Recognition of a β-strand in 4-hydroxybenzoyl-CoA thioesterase by a minibinder

A β-strand offers a partner much the same backbone amides and carbonyls whatever its sequence. To recognize one strand in particular, a binder must pair with that backbone and also suit the polar, charged and nonpolar side chains around it. Bacterial 4-hydroxybenzoyl-CoA thioesterase posed this problem for a series of variants of a 93-residue minibinder. All structures and changes in binding described here came from computation, not experiment.

Target sequence: MEADSARGAPAPQRQHFTRFVSISSRWMDNDVYGHINNVVYYSFFDTAVNGLMLEAELLDPKEGPVIALVVETQCTYRRSLSFPELIEVGVRVAHLGTTSIRYEIGVFAAGSADCAANGQFVHVYVDAVTRRPAPIPPACRAFLDGLRGPSST

Starting binder sequence: SPSRYSIEAAVEQNGRIVAVPPGITDSDELVRHVREIVRDMEGEFQIELLLKDGSGRPLKIWFPLVDPDTLDEGLERLKEVHNEYLRFIEENR

Predicted structure:
Amino acid sequence: MEADSARGAPAPQRQHFTRFVSISSRWMDNDVYGHINNVVYYSFFDTAVNGLMLEAELLDPKEGPVIALVVETQCTYRRSLSFPELIEVGVRVAHLGTTSIRYEIGVFAAGSADCAANGQFVHVYVDAVTRRPAPIPPACRAFLDGLRGPSST
Amino acid sequence: SPSRYSIEAAVEQNGRIVAVPPGITDSDELVRHVREIVRDMEGEFQIELLLKDGSGRPLKIWFPLVDPDTLDEGLERLKEVHNEYLRFIEENR
Repeated sequence: MEADSARGAPAPQRQHFTRFVSISSRWMDNDVYGHINNVVYYSFFDTAVNGLMLEAELLDPKEGPVIALVVETQCTYRRSLSFPELIEVGVRVAHLGTTSIRYEIGVFAAGSADCAANGQFVHVYVDAVTRRPAPIPPACRAFLDGLRGPSST
Repeated sequence: SPSRYSIEAAVEQNGRIVAVPPGITDSDELVRHVREIVRDMEGEFQIELLLKDGSGRPLKIWFPLVDPDTLDEGLERLKEVHNEYLRFIEENR
């Protein structure tokens, strides 16, 4: 795997991502300067990833024997978004390990080709009781494999 | 011309935040400060590394959870990300 950290990465395009989740922005998301506060973008990452898992019936936060914990968030802010924009969050799995998943996330205003913010979001699966790392459940792994997207063209 | 960017770092645990002194441009120095801050901490902690523009708006953030049992790995990643931010600043002078 090549490391691209030696230079600034360009903004990802929409076709980089395998799935999109729509999120309505809210009045309270704007700060006093009229732009969605940077910390709200973490909620977009969280909502998009966990929402996909819920739709697939692969997430049970109350009763599941294995849960996913967020262990890393990384975000580059490229341009501001504001309420009342509809937010479209692109999701792709960049790396799928035994216990961990690295997602690539892109945040777009609906109808815009320009990526407003992009980053990475890392889950580690753990036993719900001991909180020690545990293997990704097979059904979750199969779903996550489908989010890797096609080979580069 | 004057720098149009700044890097801020902090350690957070259980709602307590300890800021790293501002103005550090040497990644080894940054790592030493973080190591000192967490020396007496028990359990996992988070690092926040934040690149801001000249108006103070965030451009990049890195926010890992670090396990004391693998502290050296977490600090090596901090050094790598900090160097990435320094390169960004140099390339956008």

In the starting model, binder residues L59, I61, F63 and L65, on strand 4, made backbone hydrogen bonds with target Y77, C75, T73 and V71, respectively. A target helix placed N38 and Y42 beside this pairing. Each step was compared with the parent sequence, meaning the best design up to that point.

Step 1. The mutation W62P replaced a strand 4 tryptophan that hydrogen-bonded to target E72 and lay against E72 and Q74. It was predicted to be severely damaging and was discarded. No reliable bound arrangement emerged. Proline lacks both the indole ring and an amide hydrogen, so it probably removed side-chain contacts while distorting the pairing strand.

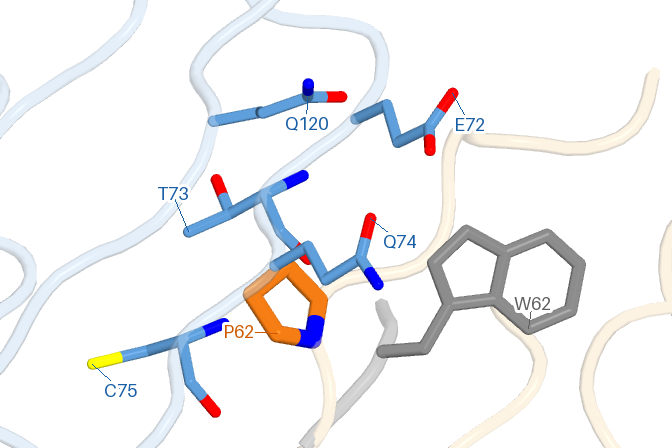
W62P is overlaid on the parent's pose, with the old side chain gray, the new one orange, and target E72, T73, Q74, C75 and Q120 blue. Dashes in these pictures mark polar contacts in a single prediction; the text goes by what most predictions agree on, which may be fewer bonds.

Step 2. I61S changed a strand 4 isoleucine that rested against target Y42, C75 and Y77. Predicted affinity increased greatly, and the variant became the parent sequence. Serine kept the backbone pairing and hydrogen-bonded to target Y42 and Y77, while binder E48 gained hydrogen bonds to target N38 and Y42. A small polar group apparently suited the tyrosine hydroxyls better than a hydrocarbon did.

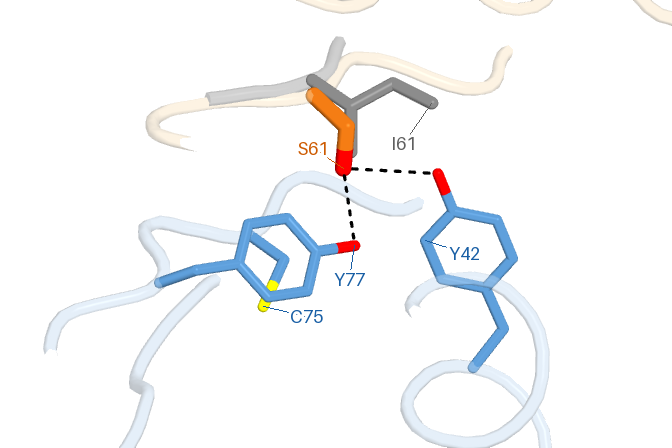
I61S is shown with target Y42, C75 and Y77.

Step 3. In the loop before strand 4, P58V replaced a proline touching target N38 and Y77. The mutation was predicted to be tolerated, with no clear gain, and was not kept. Valine touched the same residues, suggesting that another compact side chain could serve, although binder E48 lost its hydrogen bond to target N38.

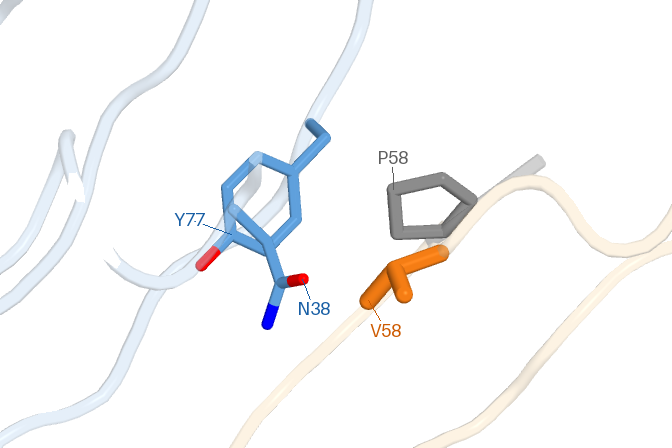
P58V is shown with target N38 and Y77.

Step 4. E48L exchanged the strand 3 glutamate that hydrogen-bonded to target N38 and Y42. The variant underperformed in silico and was set aside. Leucine, whose side chain cannot form hydrogen bonds, found no lasting contact with the target. Binder contacts with target A6 and R7 also disappeared, so the cost may not have been purely local.

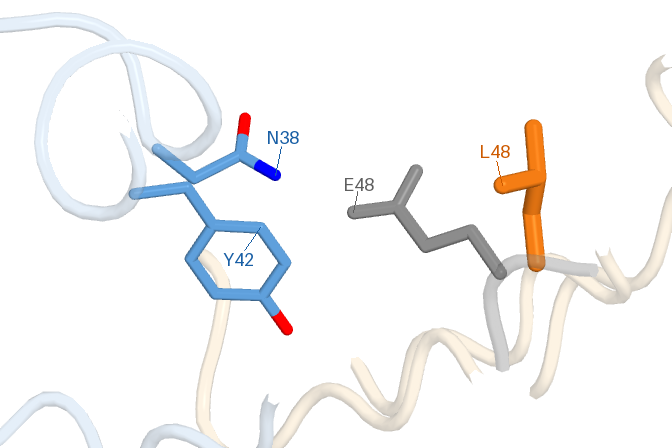
E48L appears beside target N38 and Y42.

Step 5. S61V replaced the serine that hydrogen-bonded to target Y42 and Y77. Predicted affinity decreased, and serine was retained. Valine preserved the backbone pairing and made nonpolar contacts much as isoleucine had. Because valine is only modestly larger than serine, the result pointed to the hydroxyl as a likely source of serine's advantage.

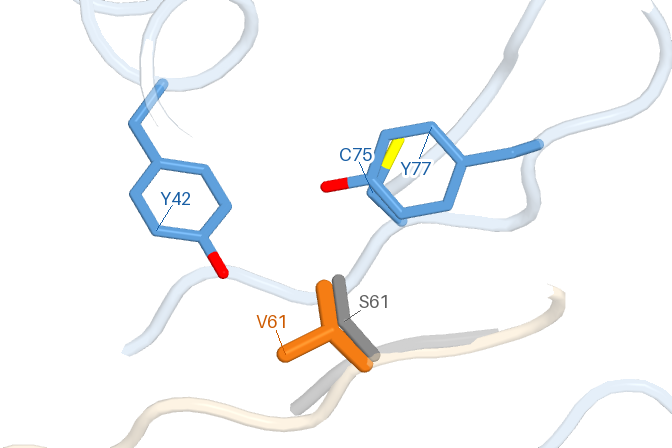
S61V appears among target Y42, C75 and Y77.

Step 6. P58L put leucine in place of the loop proline lying against target N38 and Y77. This was computed to be unfavorable, and the parent sequence stood. Leucine reached the same residues, but binder E48 lost its contacts with target N38 and Y42, and binder R77 approached the like-charged target R102. Since valine had been tolerated, the longer side chain may have nudged the binder out of position.

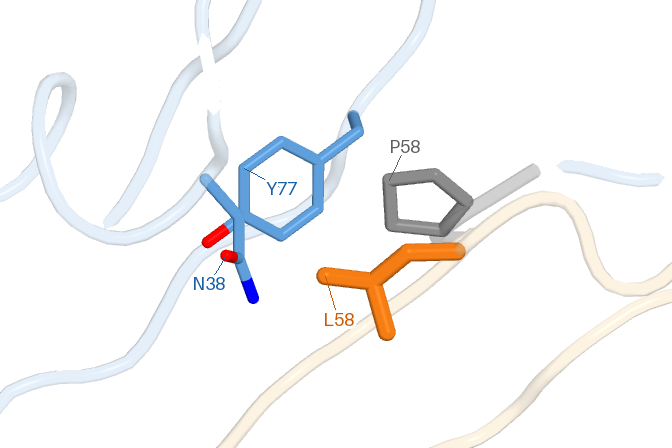
P58L is drawn with target N38 and Y77.

Step 7. G54F/W62D altered a loop glycine with no persistent target contact and the tryptophan lying on target E72. The pair was predicted to impair binding severely and was dropped. The complex could not be modelled with confidence. Aspartate would remove the aromatic surface and bring a negative charge near target E72, a plausible cause given step 1, although the loss of a flexible glycine may also have mattered.

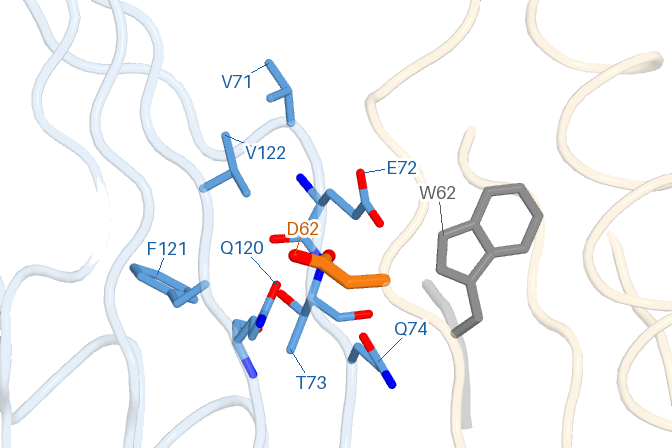
W62D is overlaid on the parent's pose near target V71, E72, T73, Q74 and Q120.

Step 8. L59R/R77A changed a strand 4 leucine that touched target R7 and a helix 2 arginine that formed a salt bridge with target E72. The variant underperformed in silico and was not retained. Binder R59 kept the backbone pairing but left target R7, and the salt bridge vanished. Repulsion between the arginines or loss of the ion pair could explain the result, which a new hydrogen bond from binder R57 to target S80 did not offset.

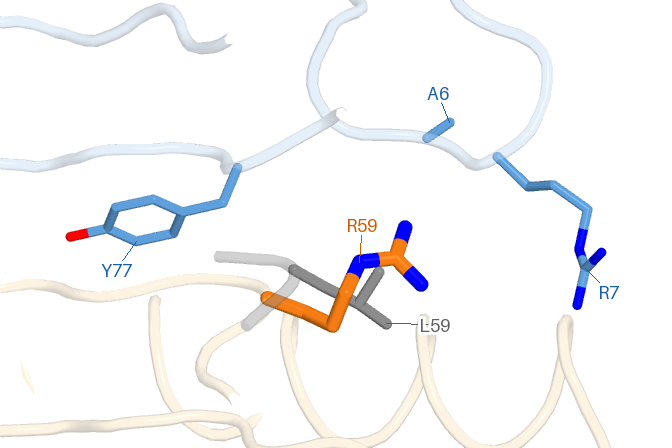
L59R is shown with target A6, R7 and Y77.

Step 9. P2D/P58V replaced two loop prolines, the first without a regular target partner and the second touching target N38 and Y77. Predicted affinity was essentially unchanged, and neither mutation was kept. Binder D2 made no lasting contact, and V58 again took over the contacts of proline, in agreement with step 3.

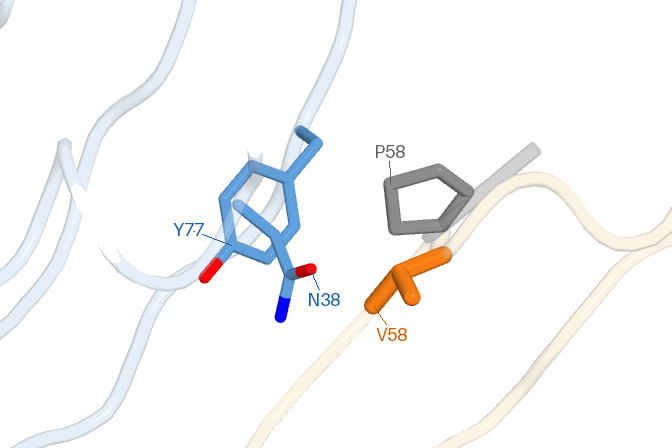
P58V appears beside target N38 and Y77.

Step 10. F88Y added a hydroxyl to a helix 2 phenylalanine that leaned on target A6 and R7. The change was computed to be neutral and was not adopted. Tyrosine made no sustained target contact, and binder L59 and K60 also disengaged from target R7. These contacts near the target's N-terminus therefore seemed to contribute little.

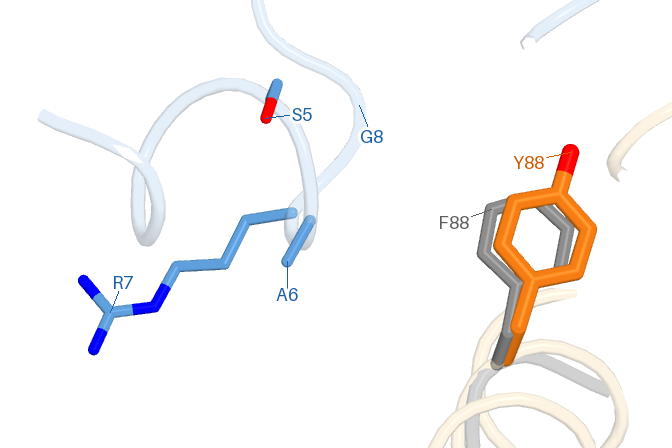
F88Y is drawn with target S5, A6, R7 and G8.

Step 11. E48A/F63Q replaced the glutamate bonded to target N38 and Y42, together with a strand 4 phenylalanine resting on target Y42 and T73. The combination was predicted to be tolerated, and the parent sequence stayed as it was. Alanine lost the glutamate's contacts, while glutamine still touched target Y42 and kept the backbone pairing with T73. Either the glutamate was dispensable, despite the leucine result in step 4, or glutamine compensated for its loss.

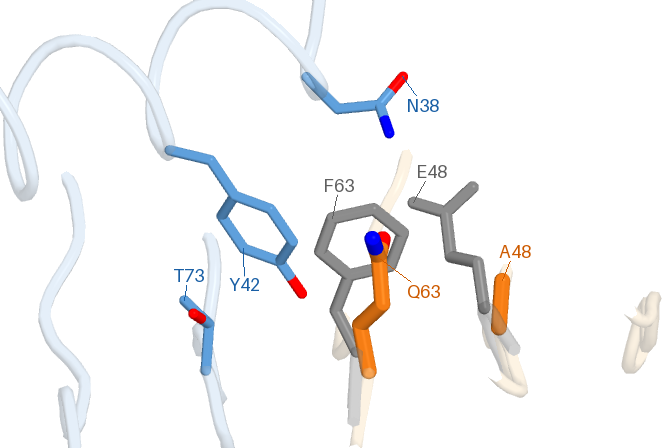
F63Q and E48A are shown with target N38, Y42 and T73.

Step 12. P64R replaced a strand 4 proline that only grazed target V71 and E72. It was predicted to be advantageous and joined I61S in the parent sequence. Arginine lay against target V71 and formed a salt bridge with E72. Binder K60 regained a hydrogen bond to target T76 that had been lost in step 2, whereas binder E48 withdrew from target N38 and Y42. Charge complementarity probably helped, as may the removal of proline from a pairing strand.

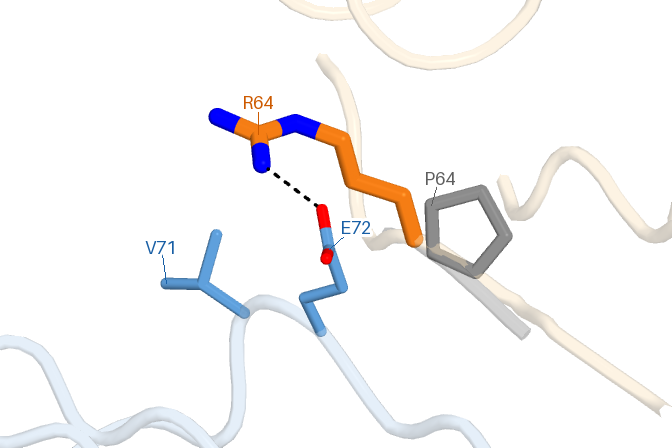
P64R appears beside target V71 and E72.

Step 13. S61L/R77Q altered the serine bonded to target Y42 and Y77 and the helix 2 arginine paired with target E72. Predicted affinity decreased sharply, and both mutations were discarded. Leucine touched the tyrosines without hydrogen-bonding to them, glutamine scarcely reached target E72, and a salt bridge between binder E44 and target R131 was lost. Both mutations removed polar interactions, and their shares of the penalty could not be separated.

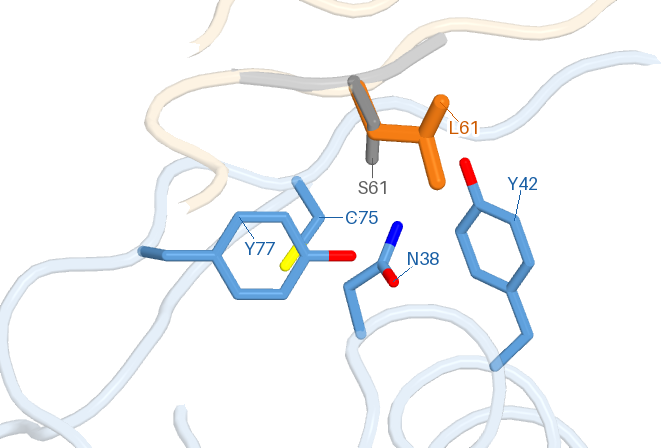
S61L is drawn among target N38, Y42, C75 and Y77.

Step 14. F63Q/P68M changed the phenylalanine on target Y42 and T73 and a loop proline with no settled target contact. The variant outperformed the parent sequence in silico, and both mutations were carried forward. Glutamine retained contact with target Y42 and the pairing with T73, and the backbone of binder W62 gained a hydrogen bond to target Y42. Methionine made no lasting contact. A more polar setting may have suited the tyrosine, or the loop may have relaxed without proline, but neither mutation was tested alone.

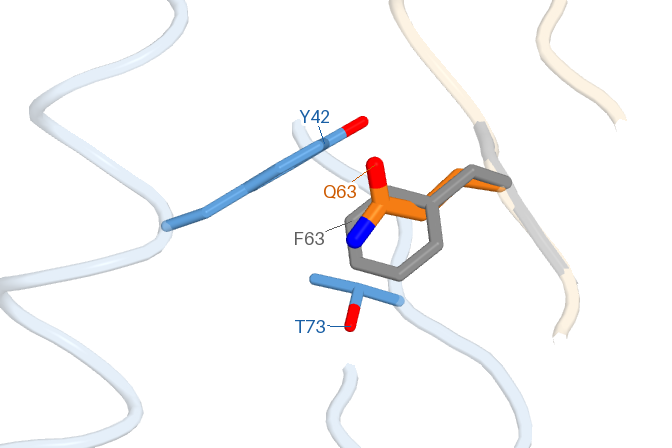
F63Q is shown with target Y42 and T73.

Step 15. E44D shortened a loop glutamate that formed a salt bridge with target R131. The variant performed about as well as its parent in silico and was not kept. Aspartate preserved the bridge, suggesting that the exact reach of the acid mattered little. Added contacts with target A6 and R7 brought no evident benefit.

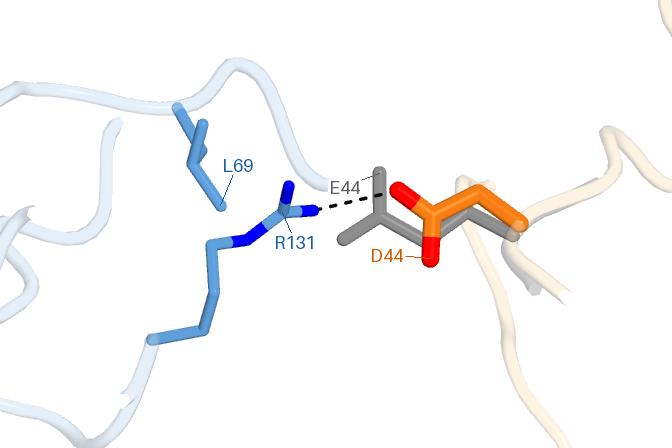
E44D appears with target L69 and R131.

Step 16. P58L/S61Y replaced the proline against target N38 and Y77 and the serine bonded to target Y42 and Y77. The pair was predicted to impair binding and was rejected. Leucine kept the proline's contacts, but binder Y61 retained only the backbone pairing, and binder W62 and Q63 lost their interactions with target Y42. Tyrosine was probably too bulky to place its hydroxyl as serine did, although P58L had already been unfavorable alone.

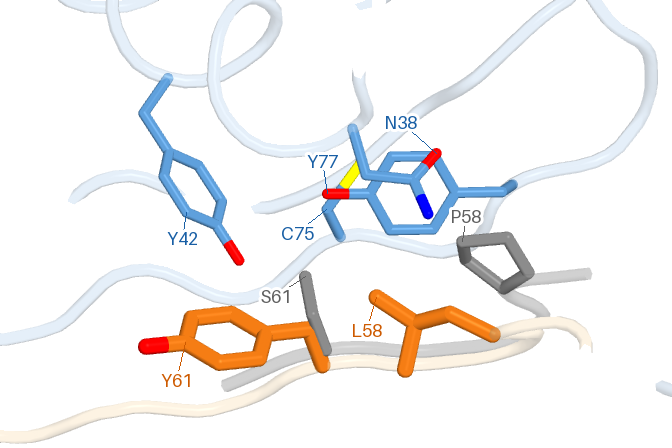
S61Y and P58L are drawn with target N38, Y42, C75 and Y77.

The best design overall was that of step 14, carrying I61S/F63Q/P64R/P68M. It far outperformed the starting sequence in silico, and its interface was modelled with confidence.

Final binder sequence: SPSRYSIEAAVEQNGRIVAVPPGITDSDELVRHVREIVRDMEGEFQIELLLKDGSGRPLKSWQRLVDMDTLDEGLERLKEVHNEYLRFIEENR

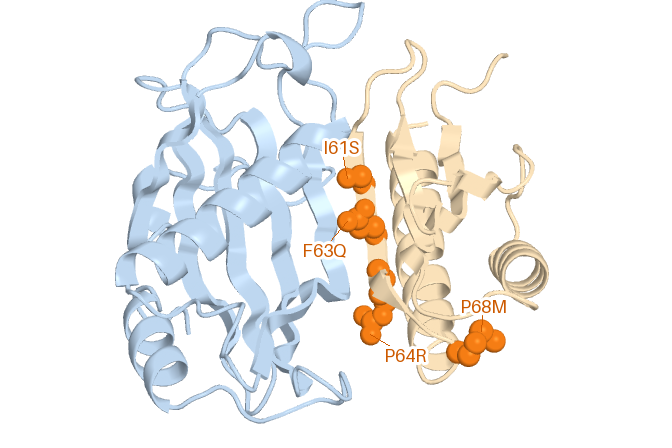
The final complex is shown with the target pale blue, the binder pale orange, and side chains that differ from the start as orange spheres.

The predictions favored a binder strand whose positions 59, 61, 63 and 65 paired with the target backbone from Y77 to V71. The clearest side-chain preference was for a small hydroxyl-bearing residue, serine, at position 61, next to target Y42 and Y77. Target E72 was best served by tryptophan at binder position 62 and arginine at 64, probably supported by arginine at 77. Binder position 58 suited a compact proline or valine, and position 44 accepted either acid opposite target R131. Glutamine at 63 and methionine at 68 were favored as a pair, while contacts with the target's N-terminal loop appeared optional. The predictions argued against nonpolar or bulky residues at binder position 61, leucine at 48 or 58, and proline or, less certainly, aspartate at 62.